An antibody Fv against an acidic site on a GNAT family protein

A surface crowded with carboxylates is costly to bury, because each needs a partner to replace the water it loses. The site studied here, on a GNAT family protein from Phenylobacterium sp., mixes such groups with aromatic and aliphatic side chains along a largely helical surface, so a binder must accommodate charged and nonpolar neighbours at once. All structures and binding outcomes below were computed predictions, not measurements.

Target sequence: MITDPPQVHGFELRALEESDAPGLLDLFSDPEVCAFMDIEPLQTEFEALDIIDWAQAQAAQGVGVRWGVRQAGAPRLIGTVGFNRIERSRGRWGEIAYDLARDQWGRGVMSAILPAILARGFKDWELLRLEAMVTAGNTRSCTLLQRMGFRQEGVLARRGYWKGRAWDQLVFARLAD

Starting design: VH: EVQLEQSGAELMKPGASVKISCKATGYLYMLFAIEWIKQRPGHSLEWIGEIRFINQKAYYNEKVKGKVTFTADASSNTAYMQLSSLTSEDSAVYYCARFHQGISYWGQGTTLTVSS VL: DIELTQSPATLSVTPGDSVSLSCRASQSVKNAVHWYQQKSHESPRLLIKYASELSSGIPSRFSGSGSGTDFTLSINSVETEDFGVYFCQQIYKRHKTFGGGTKLDIK

This is the structural model for those sequences.
Amino acid sequence: MITDPPQVHGFELRALEESDAPGLLDLFSDPEVCAFMDIEPLQTEFEALDIIDWAQAQAAQGVGVRWGVRQAGAPRLIGTVGFNRIERSRGRWGEIAYDLARDQWGRGVMSAILPAILARGFKDWELLRLEAMVTAGNTRSCTLLQRMGFRQEGVLARRGYWKGRAWDQLVFARLAD
Amino acid sequence: EVQLEQSGAELMKPGASVKISCKATGYLYMLFAIEWIKQRPGHSLEWIGEIRFINQKAYYNEKVKGKVTFTADASSNTAYMQLSSLTSEDSAVYYCARFHQGISYWGQGTTLTVSS
Amino acid sequence: DIELTQSPATLSVTPGDSVSLSCRASQSVKNAVHWYQQKSHESPRLLIKYASELSSGIPSRFSGSGSGTDFTLSINSVETEDFGVYFCQQIYKRHKTFGGGTKLDIK
């Protein structure tokens, strides 16, 4: 199943479900978490349900997956991680995405989780390329990706449009060994 | 911006069925659902449910279960509401709407009159 | 289901008066309340979003306040075009309930 979570010591990953809506609202209601995303901070559980419905539809089509992240044994949703796109027809690549609650920043959480995500893409799904799109100015994400062996391949000028303006998108990629 | 265009007014007999359409045009990024709202003359607005385009999943107000059926055609960005076994209590203006990130788009409304 | 109770049902006022309309939710909806104005034979018009944010193009004489369960729409110095019916809506949950409405009539 595309939704089968990778195993990560110290963390529990589970595909997003409707019951995650309160936790997802808490996660994405923080303006700092949403600063470089194409969404405004959420104010309602319905807005969180919209995100969950989107993630479930992607998984049902086999073209993406999003797992909620928790510390092992803890009920609180502290982040999400997964693939916004999995291409296996005219390519062998995936686009990863992730986010983390602000109080979890600087603790190595995503550094601990992302290796399993990379292994899922490269080893389990035999993808040749993993990529991430990073909004210009998001230096925390850039630094994390570089640590995970990604390299910036370019800038897609004004590729994004949200929050009433255009945004440059940085293209990071890592190739299979 | 999104524009919602509804089908025209309907005059129906009791016991008949009717299908009302709502076509979305314009900037359709993140168009995941259409909401349906009923307003009887002199009454408040009543949420009657939603239809989601991607998975065709419908959610109904319990009060209208068995009365209405929602469908959607993602290729034409058109949502449909069918009302069955019409009675005079179904006489109302029906709106389609889209609520997204504090934005509220409304169709022009479709007046349904059920008279013997 | 979250119930929204609006009061009063009707207000009769003279242009220039200031008024406040109440909306009470049966459980917390945080700030997820919208206010609409509806005139005869028209679709609702969004006035206030998220309890207090003025919608684009809406005159500054309109304002909203509240959070949790108690919400208020205020109109400072009512104008003749302000007569009509006012609805609150909660958008916190999927089942987006509306209040019963407050009719603003000319005295």
């Amino acid at each position: 199943m595309i939704t089968d979570p990778p195993q990560v010591h110290g963390f529990e990953l589970r595909a997003l479900e409707e019951s995650d809506a309160p936790g997802l609202l808490d996660l994405f209601s923080d303006p700092e978490v949403c600063a470089f995303m194409d969404i405004e901070p959420l104010q309602t559980e319905f807005e969180a349900l919209d995100i969950i419905d989107w993630a479930q539809a992607q998984a049902a089509q086999g073209v993406g997956v999003r797992w909620g992240v928790r510390q092992a044994g803890a009920p609180r949703l502290i982040g999400t991680v997964g693939f916004n796109r999995i291409e296996r027809s005219r390519g062998r690549w995936g686009e990863i995405a992730y986010d983390l609650a602000r109080d979890q920043w600087g603790r190595g959480v995503m550094s601990a989780i992302l290796p399993a995500i990379l292994a899922r893409g490269f080893k389990d799904w035999e993808l040749l390329r993993l990529e991430a799109m990073v909004t210009a100015g998001n230096t925390r994400s850039c630094t994390l990706l570089q640590r995970m062996g990604f390299r910036q391949e370019g800038v897609l000028a004004r590729r994004g449009y949200w929050k009433g303006r255009a945004w440059d998108q940085l293209v990071f990629a890592r190739l299979a060994d | 911006e999104v524009q919602l265009e509804q089908s025209g007014a309907e005059l129906m007999k009791p016991g008949a069925s009717v299908k009302i359409s709502c076509k979305a045009t314009g900037y359709l990024y993140m168009l995941f659902a259409i909401e349906w709202i009923k307003q009887r003359p002199g009454h408040s607005l009543e949420w009657i449910g939603e239809i989601r385009f991607i998975n065709q999943k419908a959610y109904y107000n319990e009060k209208v279960k068995g009365k209405v059926t929602f469908t959607a055609d993602a290729s034409s960005n058109t949502a449909y509401m069918q009302l069955s076994s019409l009675t005079s209590e179904d006489s109302a203006v029906y709106y389609c709407a889209r609520f997204h990130q504090g934005i509220s788009y409304w169709g022009q409304g479709t007046t349904l009159t059920v008279s013997s | 289901d979250i119930e929204l109770t609006q009061s009063p049902a009707t207000l009769s006022v003279t242009p220039g008066d200031s008024v406040s309309l109440s909306c009470r939710a049966s459980q917390s909806v945080k700030n997820a309340v919208h206010w609409y104005q509806q005139k005869s034979h028209e679709s609702p018009r969004l006035l206030i979003k998220y309890a207090s944010e003025l919608s684009s193009g809406i005159p500054s004489r309109f304002s909203g306040s509240g959070s949790g369960t108690d919400f208020t729409l205020s109109i400072n110095s009512v104008e003749t075009e302000d007569f009509g019916v006012y609805f609150c809506q909660q958008i916190y949950k999927r089942h987006k309930t509306f209040g019963g409405g407050t009719k603003l009539d000319i005295k």

Residues are numbered sequentially along each chain. H: and L: mark the antibody's heavy and light chains, and unprefixed residues belong to the target. Each candidate was made from, and compared with, the working design, the highest ranked up to that point.

The first candidate combined H:M30K, H:R52K and L:K96Q, and ranked far higher than the start. In CDR-H2, H:Lys52 kept the arginine's salt bridges to Asp50 and Asp53. H:Lys30 brushed Asp38 and Trp54, where methionine had made no steady contact, while L:Gln96 eased away from Phe46. H:Leu31 also settled against Trp54. No single mutation could be credited, and all three entered the working design.

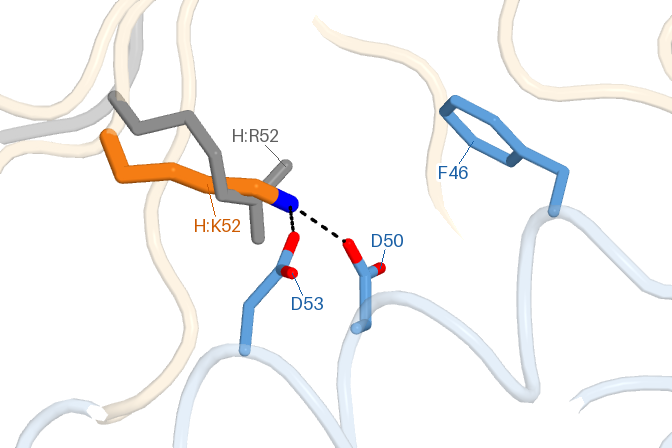
H:R52K beside Phe46, Asp50 and Asp53, with the old side chain gray, the new one orange and target residues blue. Only one of the repeated predictions is pictured each time, with dashes for its possible hydrogen bonds; only those that persist from model to model count as bonds in the text.

Together, H:I54T, H:Y59R and H:Q101W were predicted to impair binding. H:Arg59 exchanged a hydrogen bond to Asp53 for salt bridges with Glu18 and Asp53, and H:Trp101 in CDR-H3 spread across Leu42, Glu47, Asp50 and Ile51. However, the glutamine's bond to the Glu40 backbone disappeared, position H:54 lost Ala57, and the pose shifted. The added contacts evidently did not compensate, and the mutations were dropped.

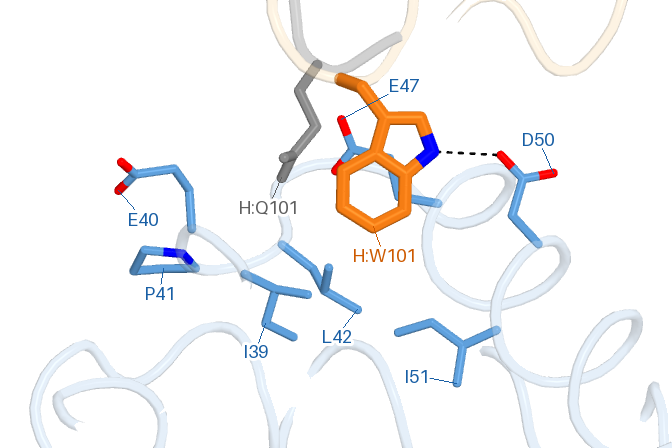
H:Q101W with Glu40, Leu42, Glu47, Asp50, Ile51 and their neighbours.

The single mutation L:Y50N ranked lower. This CDR-L2 tyrosine had rested against Gln43 and hydrogen-bonded to Glu47, whereas asparagine only grazed Gln43. The shorter side chain probably lacked the reach to do either job, so tyrosine stayed.

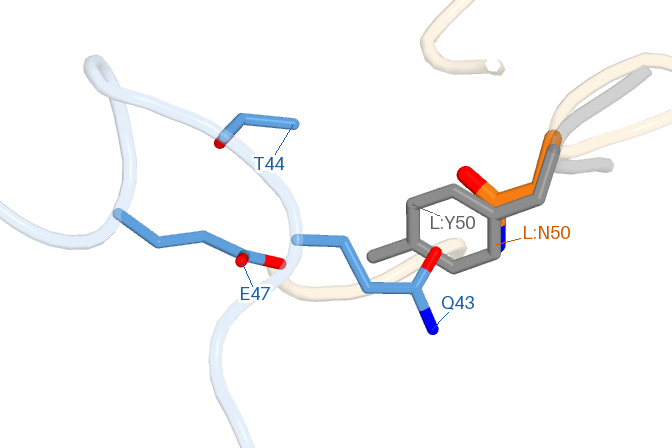
L:Y50N near Gln43, Thr44 and Glu47.

A candidate carrying H:L31K, H:Y59L and H:R98S ranked far lower and was discarded. H:Lys31 in CDR-H1 traded leucine's contact with Trp54 for salt bridges to Asp50 and Asp53, but the pose moved and H:Lys52 lost its pairing with Asp50. H:Leu59 could not hydrogen-bond to Asp53, and neither residue at H:98 steadily contacted the target. The new lysine may have competed for carboxylates that already had a partner.

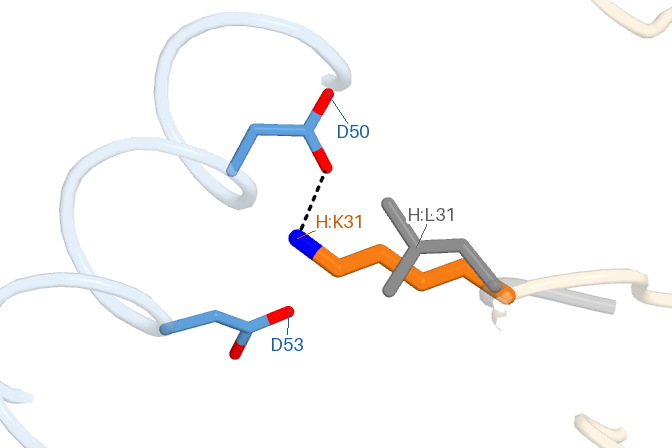
H:L31K with Asp50 and Asp53, the old binder laid onto the new pose.

With H:F99I, the ranking was essentially unchanged. Both side chains at this CDR-H3 position merely skimmed Phe46, suggesting that the ring contributed little there. The working design retained phenylalanine.

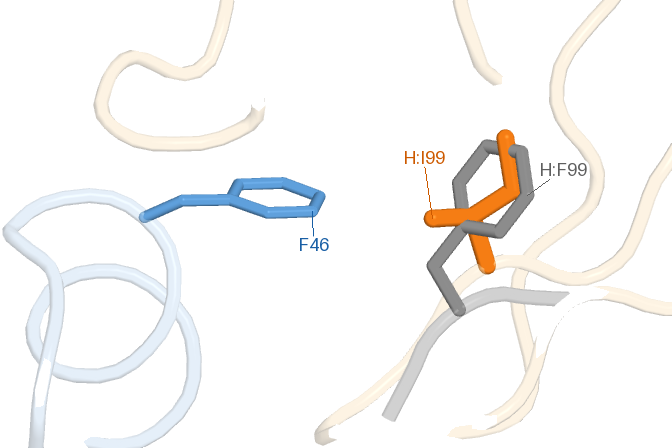
H:F99I next to Phe46.

The combination of H:K30Y, H:I54F and L:Y92R was predicted to impair binding. Both new heavy-chain rings lay against Trp54. In CDR-L3, however, L:Tyr92 had covered Leu25, Thr44 and Glu45 while its backbone hydrogen-bonded to those of Glu45 and Phe46, and arginine kept only fleeting contacts. That loss was a plausible cause, although it was not isolated, and none of the mutations was kept.

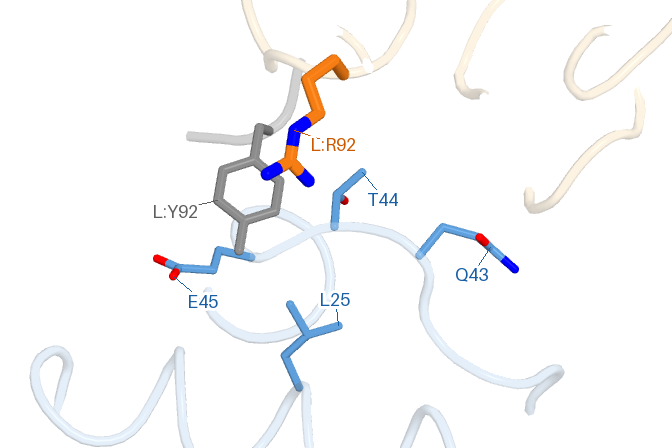
L:Y92R with Leu25, Gln43, Thr44 and Glu45.

Introducing H:Y59R, L:Y50E and L:I91P gave a far lower ranking, and the candidate was set aside. The original residues had engaged Asp53, Gln43 with Glu47, and Phe46, respectively. No reliable binding arrangement emerged, so explanations were conjectural: glutamate may have repelled Glu47, and proline may have distorted CDR-L3.

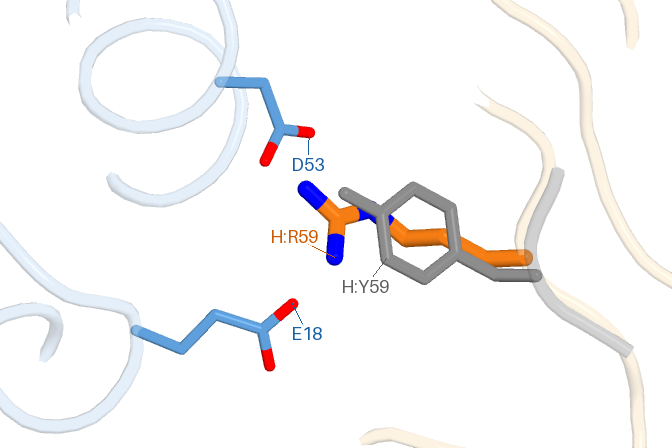
H:Y59R near Glu18 and Asp53, the variant laid onto the earlier design's pose.

H:K52N, L:Y50Q and L:Q96L were jointly predicted to impair binding severely. Neutral H:Asn52 gave up the salt bridges to Asp50 and Asp53, and L:Gln50, like asparagine before it, made only marginal contact. Closer packing of L:Leu96 against Phe46 and a new pairing of H:Arg98 with Asp50 apparently could not offset these losses. The working design stood.

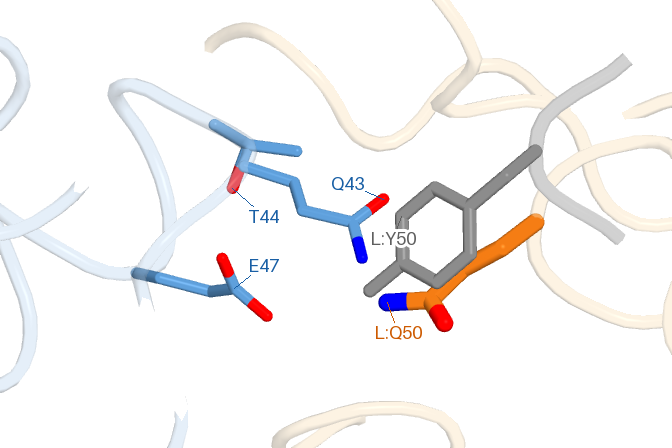
L:Y50Q beside Gln43, Thr44 and Glu47.

On its own, H:E50R ranked far lower. H:Glu50 in CDR-H2 sat close to Asp53, an apparent repulsion, yet arginine formed no salt bridge there and only brushed Phe46 and Leu49. The pose shifted, H:Lys52 left Asp50 and paired with Glu18, and H:Tyr59 lost Asp53. The glutamate, which was retained, may have helped to position the neighbouring cationic side chains.

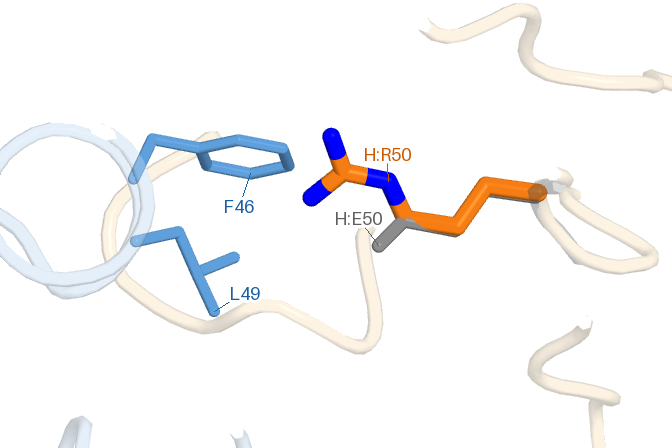
H:E50R with Phe46 and Leu49, the old binder laid onto the new pose.

A far lower ranking also followed H:E50N, H:Y59K and L:K30W, which were not adopted. They removed the glutamate near Asp53 and the tyrosine bonded to it, and added bulk in CDR-L1 where lysine had grazed Leu25. The complex could not be modelled with confidence, leaving no new contacts to explain the result.

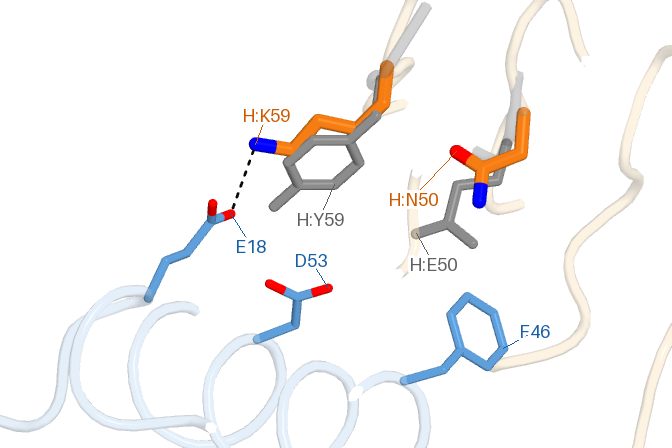
H:Y59K and H:E50N near Glu18, Phe46 and Asp53.

L:Y92W was predicted to improve binding. Tryptophan preserved the tyrosine's packing against Leu25, Thr44 and Glu45 and its backbone bonds to Glu45 and Phe46. No new partner accounted for the gain, though the larger ring may have covered the same patch more fully. The mutation joined the working design.

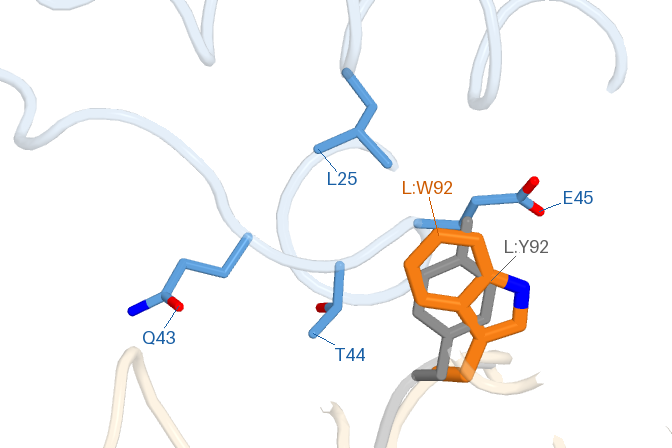
L:Y92W with Leu25, Gln43, Thr44 and Glu45.

The candidate with L:E53L, L:K93R and L:R94E ranked far lower and was rejected. L:Glu53 had hardly reached Gln43, and L:K93R conserved the charge facing Glu45. L:Arg94, however, had formed salt bridges with Glu18 and Asp53 while lying against Leu49. Reversing its charge was the likeliest cause, but the mutations were not separated and no dependable pose was obtained.

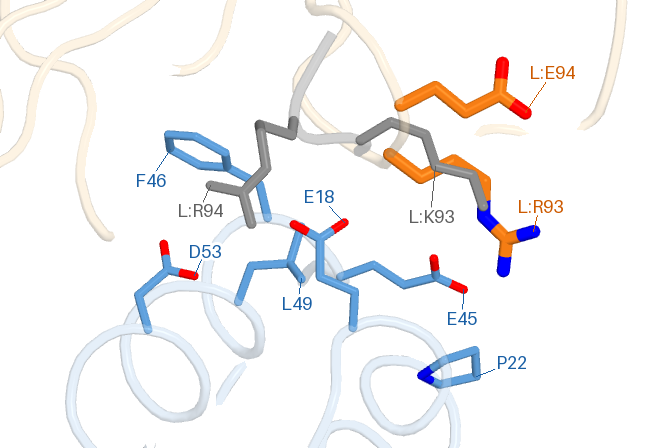
L:R94E and L:K93R near Glu18, Glu45, Leu49 and Asp53, the variant laid onto the earlier design's pose.

H:Y59H alone was predicted to impair binding. Histidine made only glancing contact with Glu18 and Asp53, probably because it was too short to reproduce the tyrosine's hydrogen bond to Asp53. Tyrosine remained in place.

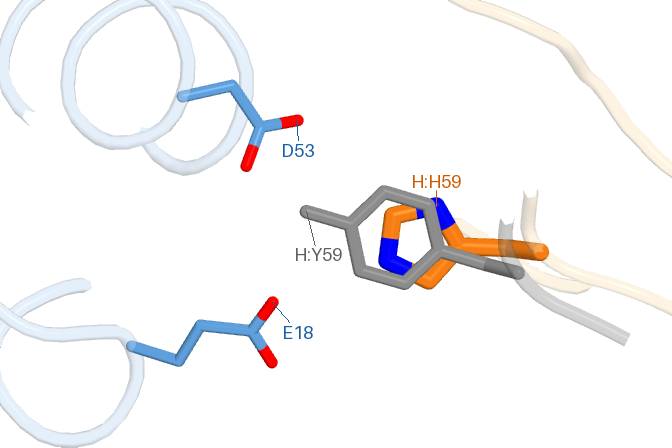
H:Y59H with Glu18 and Asp53.

H:L31F ranked higher and was carried forward. Where leucine had rested on Trp54, phenylalanine extended over Asp50 and Ile51 as well, and H:Gln101 gained packing against Glu40. A broad nonpolar ring appeared to suit this face of the helix, adding contact without competing for its carboxylates.

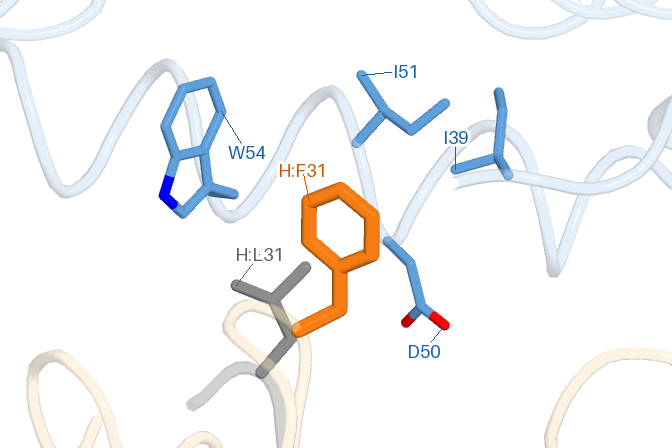
H:L31F with Ile39, Asp50, Ile51 and Trp54.

That candidate was the best overall, ranking far higher than the start with a confidently predicted interface. It carried H:M30K, H:L31F, H:R52K, L:Y92W and L:K96Q.

Final design: VH: EVQLEQSGAELMKPGASVKISCKATGYLYKFFAIEWIKQRPGHSLEWIGEIKFINQKAYYNEKVKGKVTFTADASSNTAYMQLSSLTSEDSAVYYCARFHQGISYWGQGTTLTVSS VL: DIELTQSPATLSVTPGDSVSLSCRASQSVKNAVHWYQQKSHESPRLLIKYASELSSGIPSRFSGSGSGTDFTLSINSVETEDFGVYFCQQIWKRHQTFGGGTKLDIK

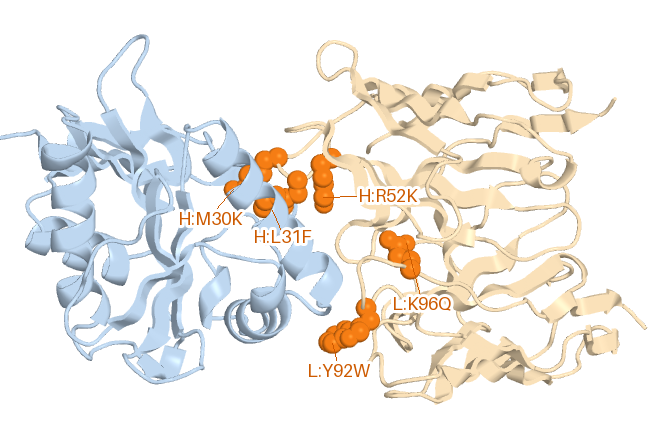
The final complex, with the target pale blue, the binder pale orange and side chains that differ from the start as orange spheres.

Overall, the predictions favored large aromatic side chains at two patches: phenylalanine at H:31 against Ile51 and Trp54, and tryptophan at L:92 over Leu25, Thr44 and Glu45, with its backbone hydrogen bonds intact. They favored tyrosine at L:50 and H:59, long enough to reach Glu47 and Asp53. In the best model, cations met the acidic groups: H:Lys52 at Asp50 and Asp53, L:Arg94 at Glu18 and Asp53, L:Lys93 at Glu45, and H:Lys30 at Asp38, although their individual contributions were not isolated.

The predictions argued against shortening either tyrosine, replacing H:Glu50 merely because it lay near a like charge, or removing the cations at H:52 and L:94. Candidates with an extra cation at H:31, H:50, H:59 or L:92 all ranked lower, mostly alongside other mutations. Despite its acidity, this target appeared to favor well-placed positive charges and close aromatic packing over additional positive charge.